Nanobody mutations at the interface with YlbF

The target is the cell fate regulator YlbF (YheA/YmcA/DUF963 family) from Cyclonatronum.

Target sequence: MITLEDKTTLLKAAKELGEALKASPEYEQFREAQKVFDADADVQQLVHQYNEVVQQLQRLQQMQQKDEALMTRYRDLNHLIETHPVIHALMNAQKAWKNTAAAANAALTEKLGYDFADMAKAEGGCC

Starting nanobody, numbered sequentially along the chain: QVQLVESGGGLVQAGGSLRLSCAASGSTSDIISMGWYRQAPGKQRDFLAVIRSGGTTRYADSVKGRFTISRDNAKNTAYLQMNSLKVEDTAVYYCAASENIVFIAVYWGQGTQVTVSS

Predicted starting complex, target first:
Amino acid sequence: MITLEDKTTLLKAAKELGEALKASPEYEQFREAQKVFDADADVQQLVHQYNEVVQQLQRLQQMQQKDEALMTRYRDLNHLIETHPVIHALMNAQKAWKNTAAAANAALTEKLGYDFADMAKAEGGCC
Amino acid sequence: QVQLVESGGGLVQAGGSLRLSCAASGSTSDIISMGWYRQAPGKQRDFLAVIRSGGTTRYADSVKGRFTISRDNAKNTAYLQMNSLKVEDTAVYYCAASENIVFIAVYWGQGTQVTVSS
């Protein structure tokens, strides 16, 4: 087996790739969109109201009960989430960042002959 | 299907600390966000904290500085370190996990009781 010069060289190259990814406009836009989302009190309240309404509907369904007012509130909250500009900006920025990360993984995978991201998960083991 | 099991609840004196754990099992590969809510008797569930697989966090103002969320991705486990506990922190604490970064459509745990005595 041909051994790399040492593991220090491998880790340096990996760190340089990480810095390049971190410097990408897609990463920066994703981090900024996440900051805006996290700091927006109104959108955070909307998210938590949605989660509570969904939990309540699931409880009623298990009890074979219906609540038309609660269902109407669920539909209204779902529409507000689906049309919310701060949520859209985060989701779009995440998609763009995922595409950049996938391109880096594809380049690594082409050189290695195995999907790099999948191989990195092998340490998870059984269970 | 994802199952969440909370542990670490109990009785503690005011000013004390507890660490809660939430272990996720089942189809866990798609979990992106894990977080905590709590519910006092007769109240709605209140958001406490969320952590993403990349390590970014968000906290409710009521617990900021006192609670710390962390995550072990290899174990699919989230932790809530609760310091400087007050009687008003008494509640059932629920773990939640989501497959999205917005933290909606969550899976819920069954809850663990935390009781803070004066």

The structures and binding effects described here are all computed, and none has been measured.

1. The first variant is R52V/I104V. In the binder, R52 of CDR2 forms a salt bridge with target D38, and I104 of CDR3 lies against target V47, Y50 and I81. The pair comes out far behind the starting design in the prediction. No reliable pose emerges, so the cost could lie in the lost charge, the smaller hydrophobic side chain or both.

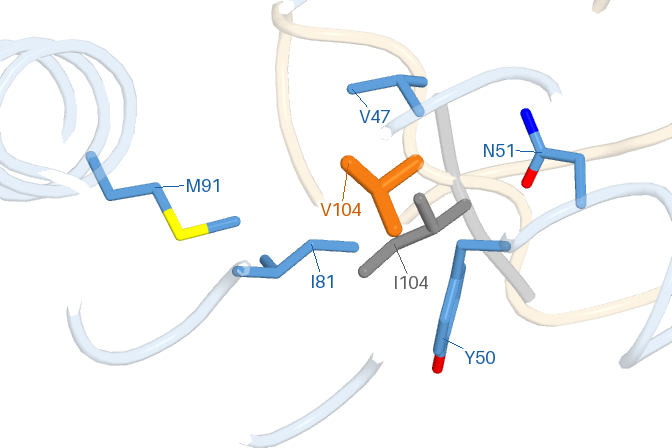
I104V near target V47, Y50, N51, I81 and M91, with the old side chain gray, the new one orange and target residues blue. Dashes in these pictures mark polar contacts in a single prediction; the text counts only contacts that most of the models share.

2. In R58P/F103Q, the framework arginine being replaced pairs with target D38 and hydrogen-bonds to target Q44 and H48, while CDR3's F103 bonds to target N51 through its backbone. The change is predicted to diminish binding sharply. P58 only rests against D38, Q103 grazes N51, and binder Y37 and R45 lose interactions too. Proline may distort the framework strand, though its share cannot be separated.

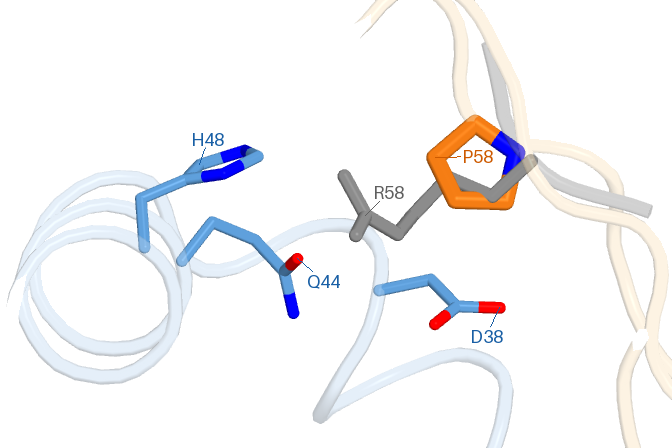
R58P with target D38, Q44 and H48.

3. F103M alone changes the side chain of the residue whose backbone bonds to target N51. It comes out behind in the prediction. That bond survives, but binder Y37 loses its hydrogen bonds to target H48 and N51, and binder F47 leaves H48. The phenyl ring may act indirectly, shaping the loop so that the framework sits against the target.

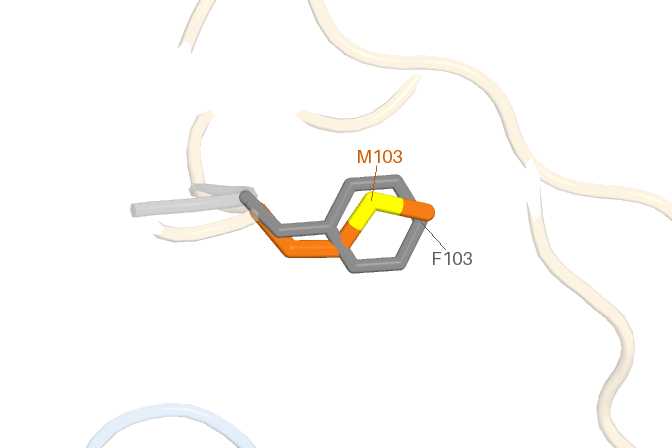
F103M, with no target residue near enough to draw.

4. R52K/A105P alters the salt-bridge partner of target D38 and a CDR3 alanine whose backbone bonds to target N51. The prediction puts this variant far behind, without a dependable pose. Lysine keeps the charge but has less reach, and proline lacks a backbone NH, so either could plausibly be responsible.

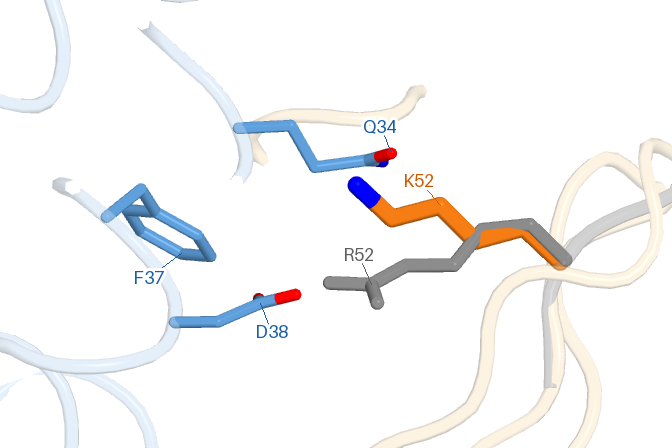
R52K laid onto the earlier design's pose, with target Q34, F37 and D38.

5. I104L moves the branch point of the side chain that meets target V47, Y50 and I81. This is predicted to diminish binding greatly. L104 finds no lasting contact and the pose shifts: binder S29 and R52 reach target K121 and Q34, while binder Y37 loses its hydrogen bonds and R45 leaves target Q55. This patch appears to select for shape as well as hydrophobicity.

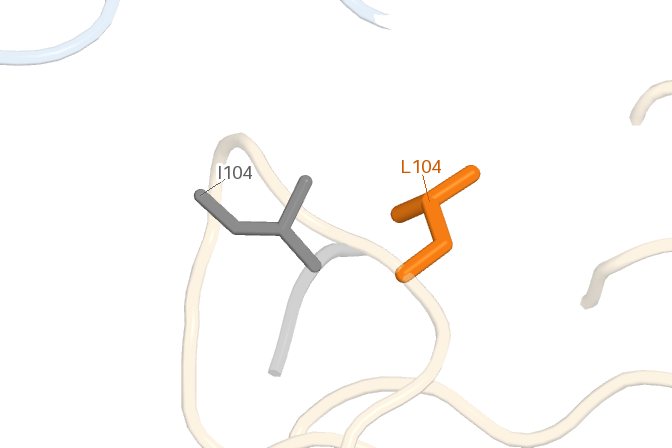
I104L, with the old binder laid onto the new pose and no target residue near enough to draw.

6. R52Q puts a neutral amide in place of the arginine paired with target D38. It falls far behind in the prediction. Q52 merely brushes target Q34, and binder Y37 loses its bond to target H48. In this design, the salt bridge seems to be an important anchor.

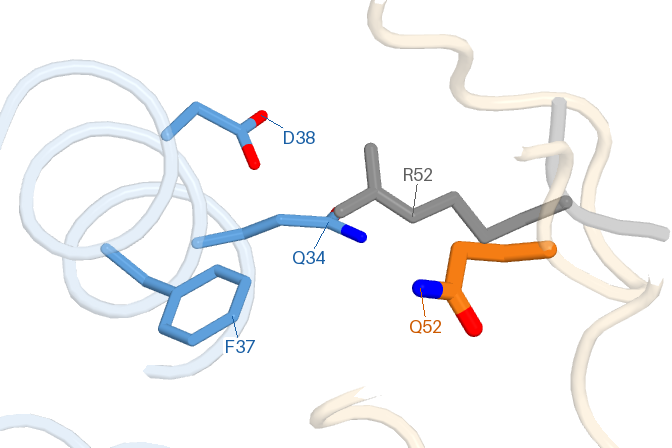
R52Q beside target Q34, F37 and D38.

7. R52Y/I101V replaces the same arginine and shortens CDR3's I101, which contacts target F30, L90 and Q94. Together they are predicted to diminish binding severely, and the starting sequence remains the working design. The pose is too uncertain to read. Losing the salt bridge could be enough, so this says little about valine.

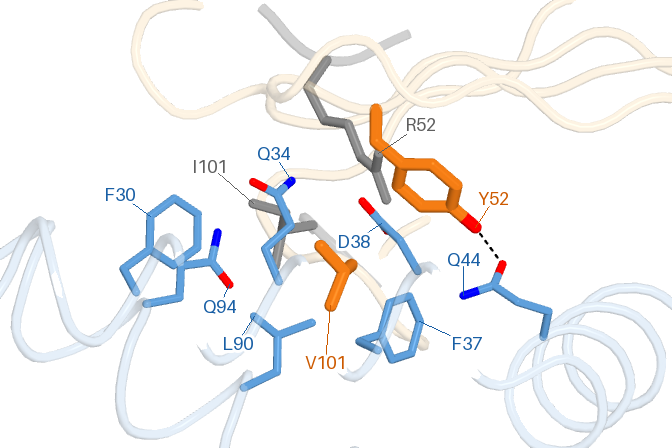
I101V and R52Y among target F30, Q34, F37, D38, Q44, L90 and Q94.

8. R58L/V106N removes the arginine that engages target D38, Q44 and H48, along with a CDR3 valine resting on target N51. The variant comes out about level in the prediction and is not kept. L58 touches D38, N106 has no stable partner, binder I104 leaves target V47, and binder R45 nears the like-charged target R59. R58's polar bonds may be dispensable, but the contacts do not explain why so much loss costs so little.

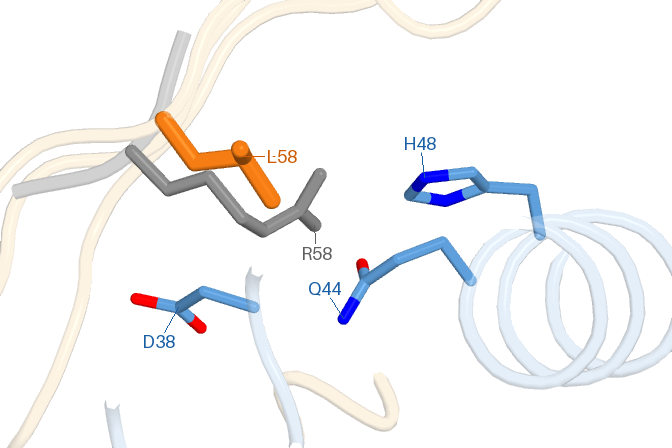
R58L with target D38, Q44 and H48.

9. V106L lengthens that valine next to target N51. It is predicted to boost binding and becomes the working design. L106 lies against the same asparagine and gains no new partner. Leucine may cover it better, though the contacts show no clear cause.

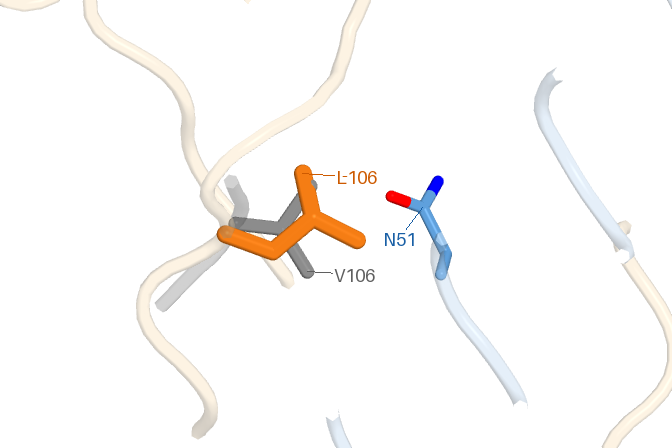
V106L beside target N51.

10. T56S/I101Y changes a CDR2 threonine that hydrogen-bonds to target Q34 and the isoleucine now touching target F30, Q34, L90 and Q94. The pair comes out ahead in the prediction and is carried forward. Y101 spans target F30, Q34, F37, D38 and L90, hydrogen-bonding to D38 and, through its backbone, to Q94, while S56 only skims D38. The pose shifts, so that binder D30 pairs with target K98 and the backbone of binder E99 bonds to Q94. In exchange, binder R52 loses its salt bridge, I104 leaves target I81, and binder D46 approaches the like-charged target E52. Tyrosine may take over the anchoring at D38, although the gain belongs to both mutations together.

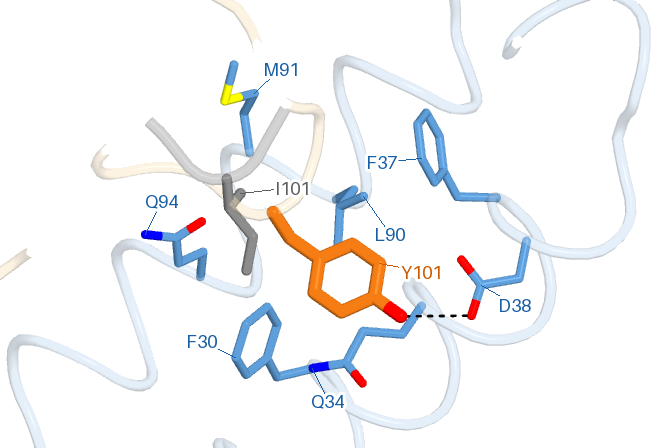
I101Y among target F30, Q34, F37, D38, L90, M91 and Q94.

11. Y101F strips the hydroxyl from the tyrosine bonded to target D38. In the prediction it lands far behind the working design. F101 still contacts target F30, Q34, L90 and Q94, but loses F37, D38 and the backbone bond to Q94. Binder R52 regains its salt bridge without making up the difference, which suggests that the hydroxyl holds the ring and loop in place.

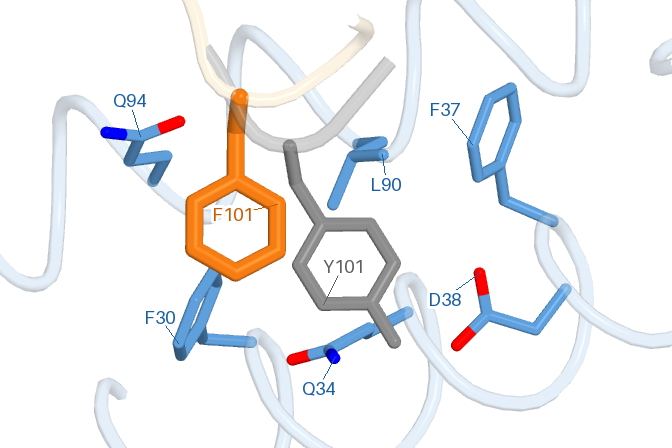
Y101F among target F30, Q34, F37, D38, L90 and Q94.

12. S56N/V102L enlarges the serine at the edge of target D38 and the CDR3 valine seated among target F37, I87, L90 and M91. A large drop in binding is predicted. L102 keeps only F37 and I87, and N56 hardly reaches target Q34 and D38. The R52 salt bridge returns, while binder D30 and E99 lose their bonds. Leucine probably fits this hollow poorly, but N56 may contribute.

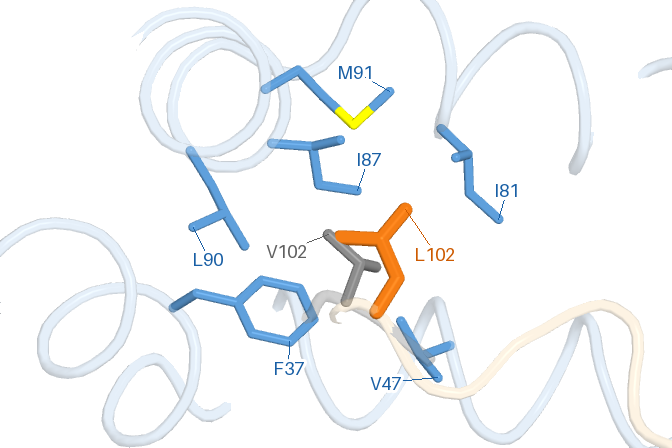
V102L among target F37, V47, I81, I87, L90 and M91.

13. Y101H/V102F changes both the tyrosine that reaches target D38 and the valine in the neighboring hydrophobic hollow. This variant comes out far behind in the prediction. F102 keeps the valine's partners, but in a shifted pose H101 contacts only target F30, Q34 and Q94, with a backbone bond to Q34. Again R52 regains D38 as binder D30 and E99 let go. Histidine may be too short, or the bulkier F102 may displace the loop.

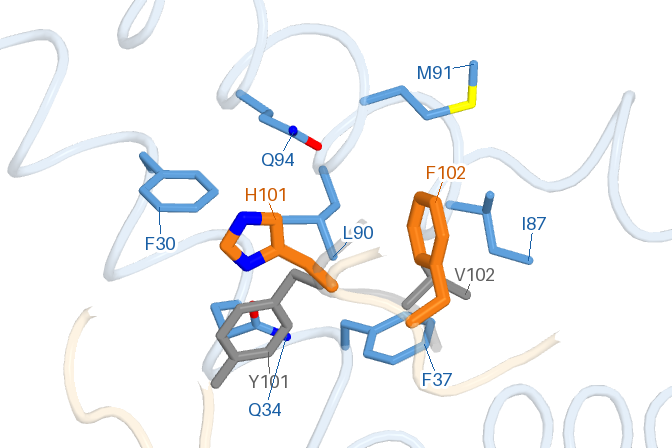
Y101H and V102F among target F30, Q34, F37, I87, L90, M91 and Q94.

14. R52Y/Y101L replaces an arginine now only lightly touching target F37 and D38, plus the tyrosine bonded to D38. It is predicted to diminish binding heavily. There is no trustworthy pose, perhaps because the variant removes both residues that have alternated in anchoring that aspartate.

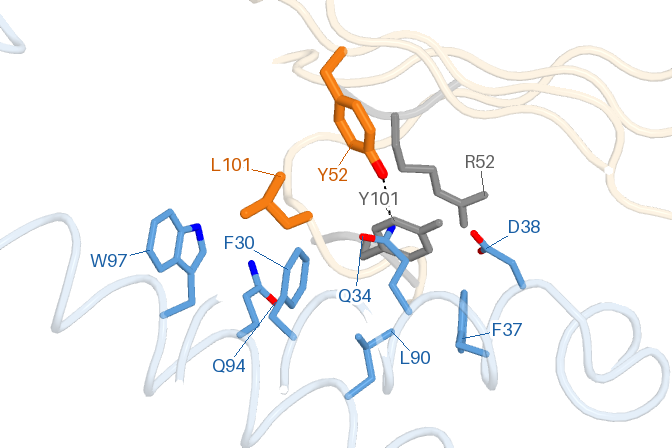
Y101L and R52Y among target F30, Q34, F37, D38, L90, Q94 and W97.

15. I32E/A105G changes a CDR1 isoleucine lying on target F30 and an alanine that by now only grazes target N51. The combination is predicted to boost binding and joins the working design. E32 just reaches target Q94 and G105 stays at the margin of N51, so the contacts leave the gain unexplained. Glutamate may suit an exposed edge, or glycine may ease the loop's backbone.

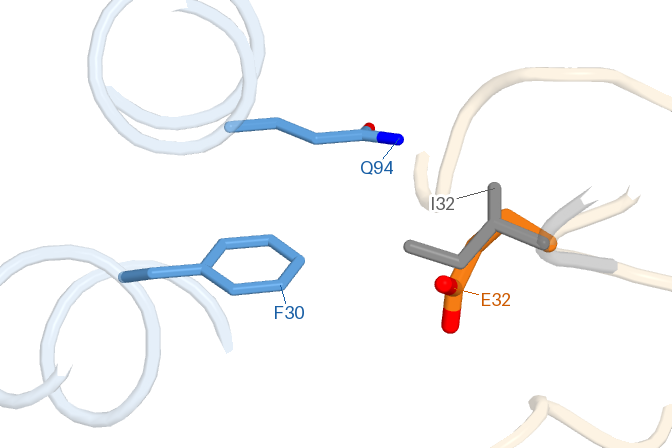
I32E with target F30 and Q94.

16. S56Y puts a large ring where serine skims target D38. Predicted binding is essentially unchanged, and the serine stays. Y56 does settle against D38, but extra contact here seems to add little.

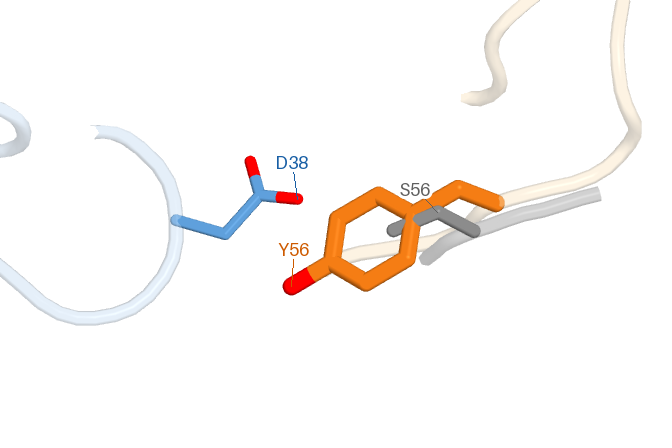
S56Y beside target D38.

17. Y101I/V102T restores isoleucine in place of the tyrosine bonded to target D38, and swaps the valine among target F37, I87, L90 and M91 for a polar residue of similar shape. The variant comes out behind in the prediction. I101 loses F37 and D38, and T102 retains only F37, as might be expected of a hydroxyl in a nonpolar site. Binder Y37 and F47 lose their hold on target H48. Renewed contacts, including R52 with target D38 and I104 with target I81, may cushion the loss.

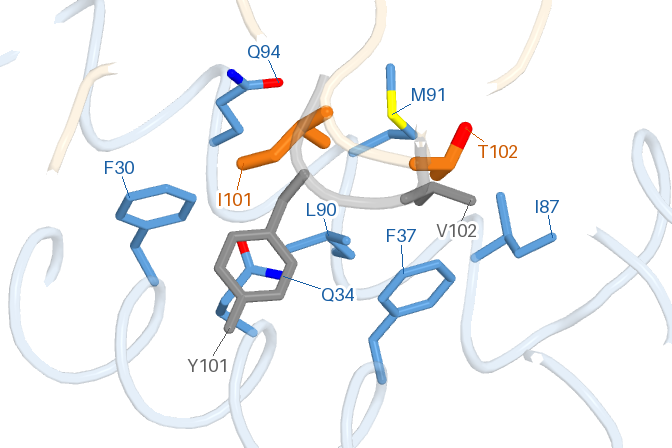
Y101I and V102T among target F30, Q34, F37, I87, L90, M91 and Q94.

The best design is variant 15, which carries I32E/T56S/I101Y/A105G/V106L. It comes out far ahead of the start in the prediction, with a confidently modelled interface.

Final sequence: QVQLVESGGGLVQAGGSLRLSCAASGSTSDIESMGWYRQAPGKQRDFLAVIRSGGSTRYADSVKGRFTISRDNAKNTAYLQMNSLKVEDTAVYYCAASENYVFIGLYWGQGTQVTVSS

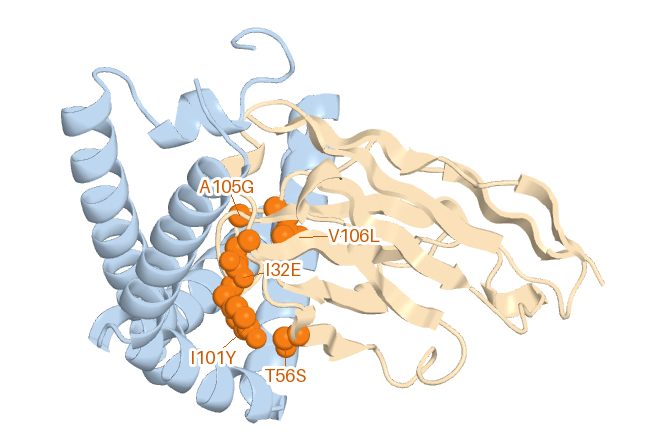
The final complex, with the target pale blue, the binder pale orange and side chains that differ from the start as orange spheres.

The predictions favor a binder whose CDR3 fits closely into the hydrophobic surface of the target's helices and is held by hydrogen bonds at its edges. At binder position 101 they prefer tyrosine, whose ring covers target F30, F37 and L90 while its hydroxyl reaches D38. Without that tyrosine, R52 appears important as a partner for D38. Positions 102 and 104 do best with the nonpolar, β-branched valine and isoleucine, with the cleaner evidence at 104. Phenylalanine is favored at 103, although it bonds to target N51 through its backbone, and leucine is preferred to valine at 106.

The binder's framework completes the modelled interface, with Y37 bonding to target H48 and N51, F47 against H48, and R45 and W108 against target Q55. Binder positions 56 and 58 seem more tolerant. The predictions argue against assuming that a conservative swap in CDR3 is safe, since I104L and Y101F each cost a great deal alone. They also disfavor larger or polar residues at 102 and proline at 58 or 105, though those appear only alongside other mutations.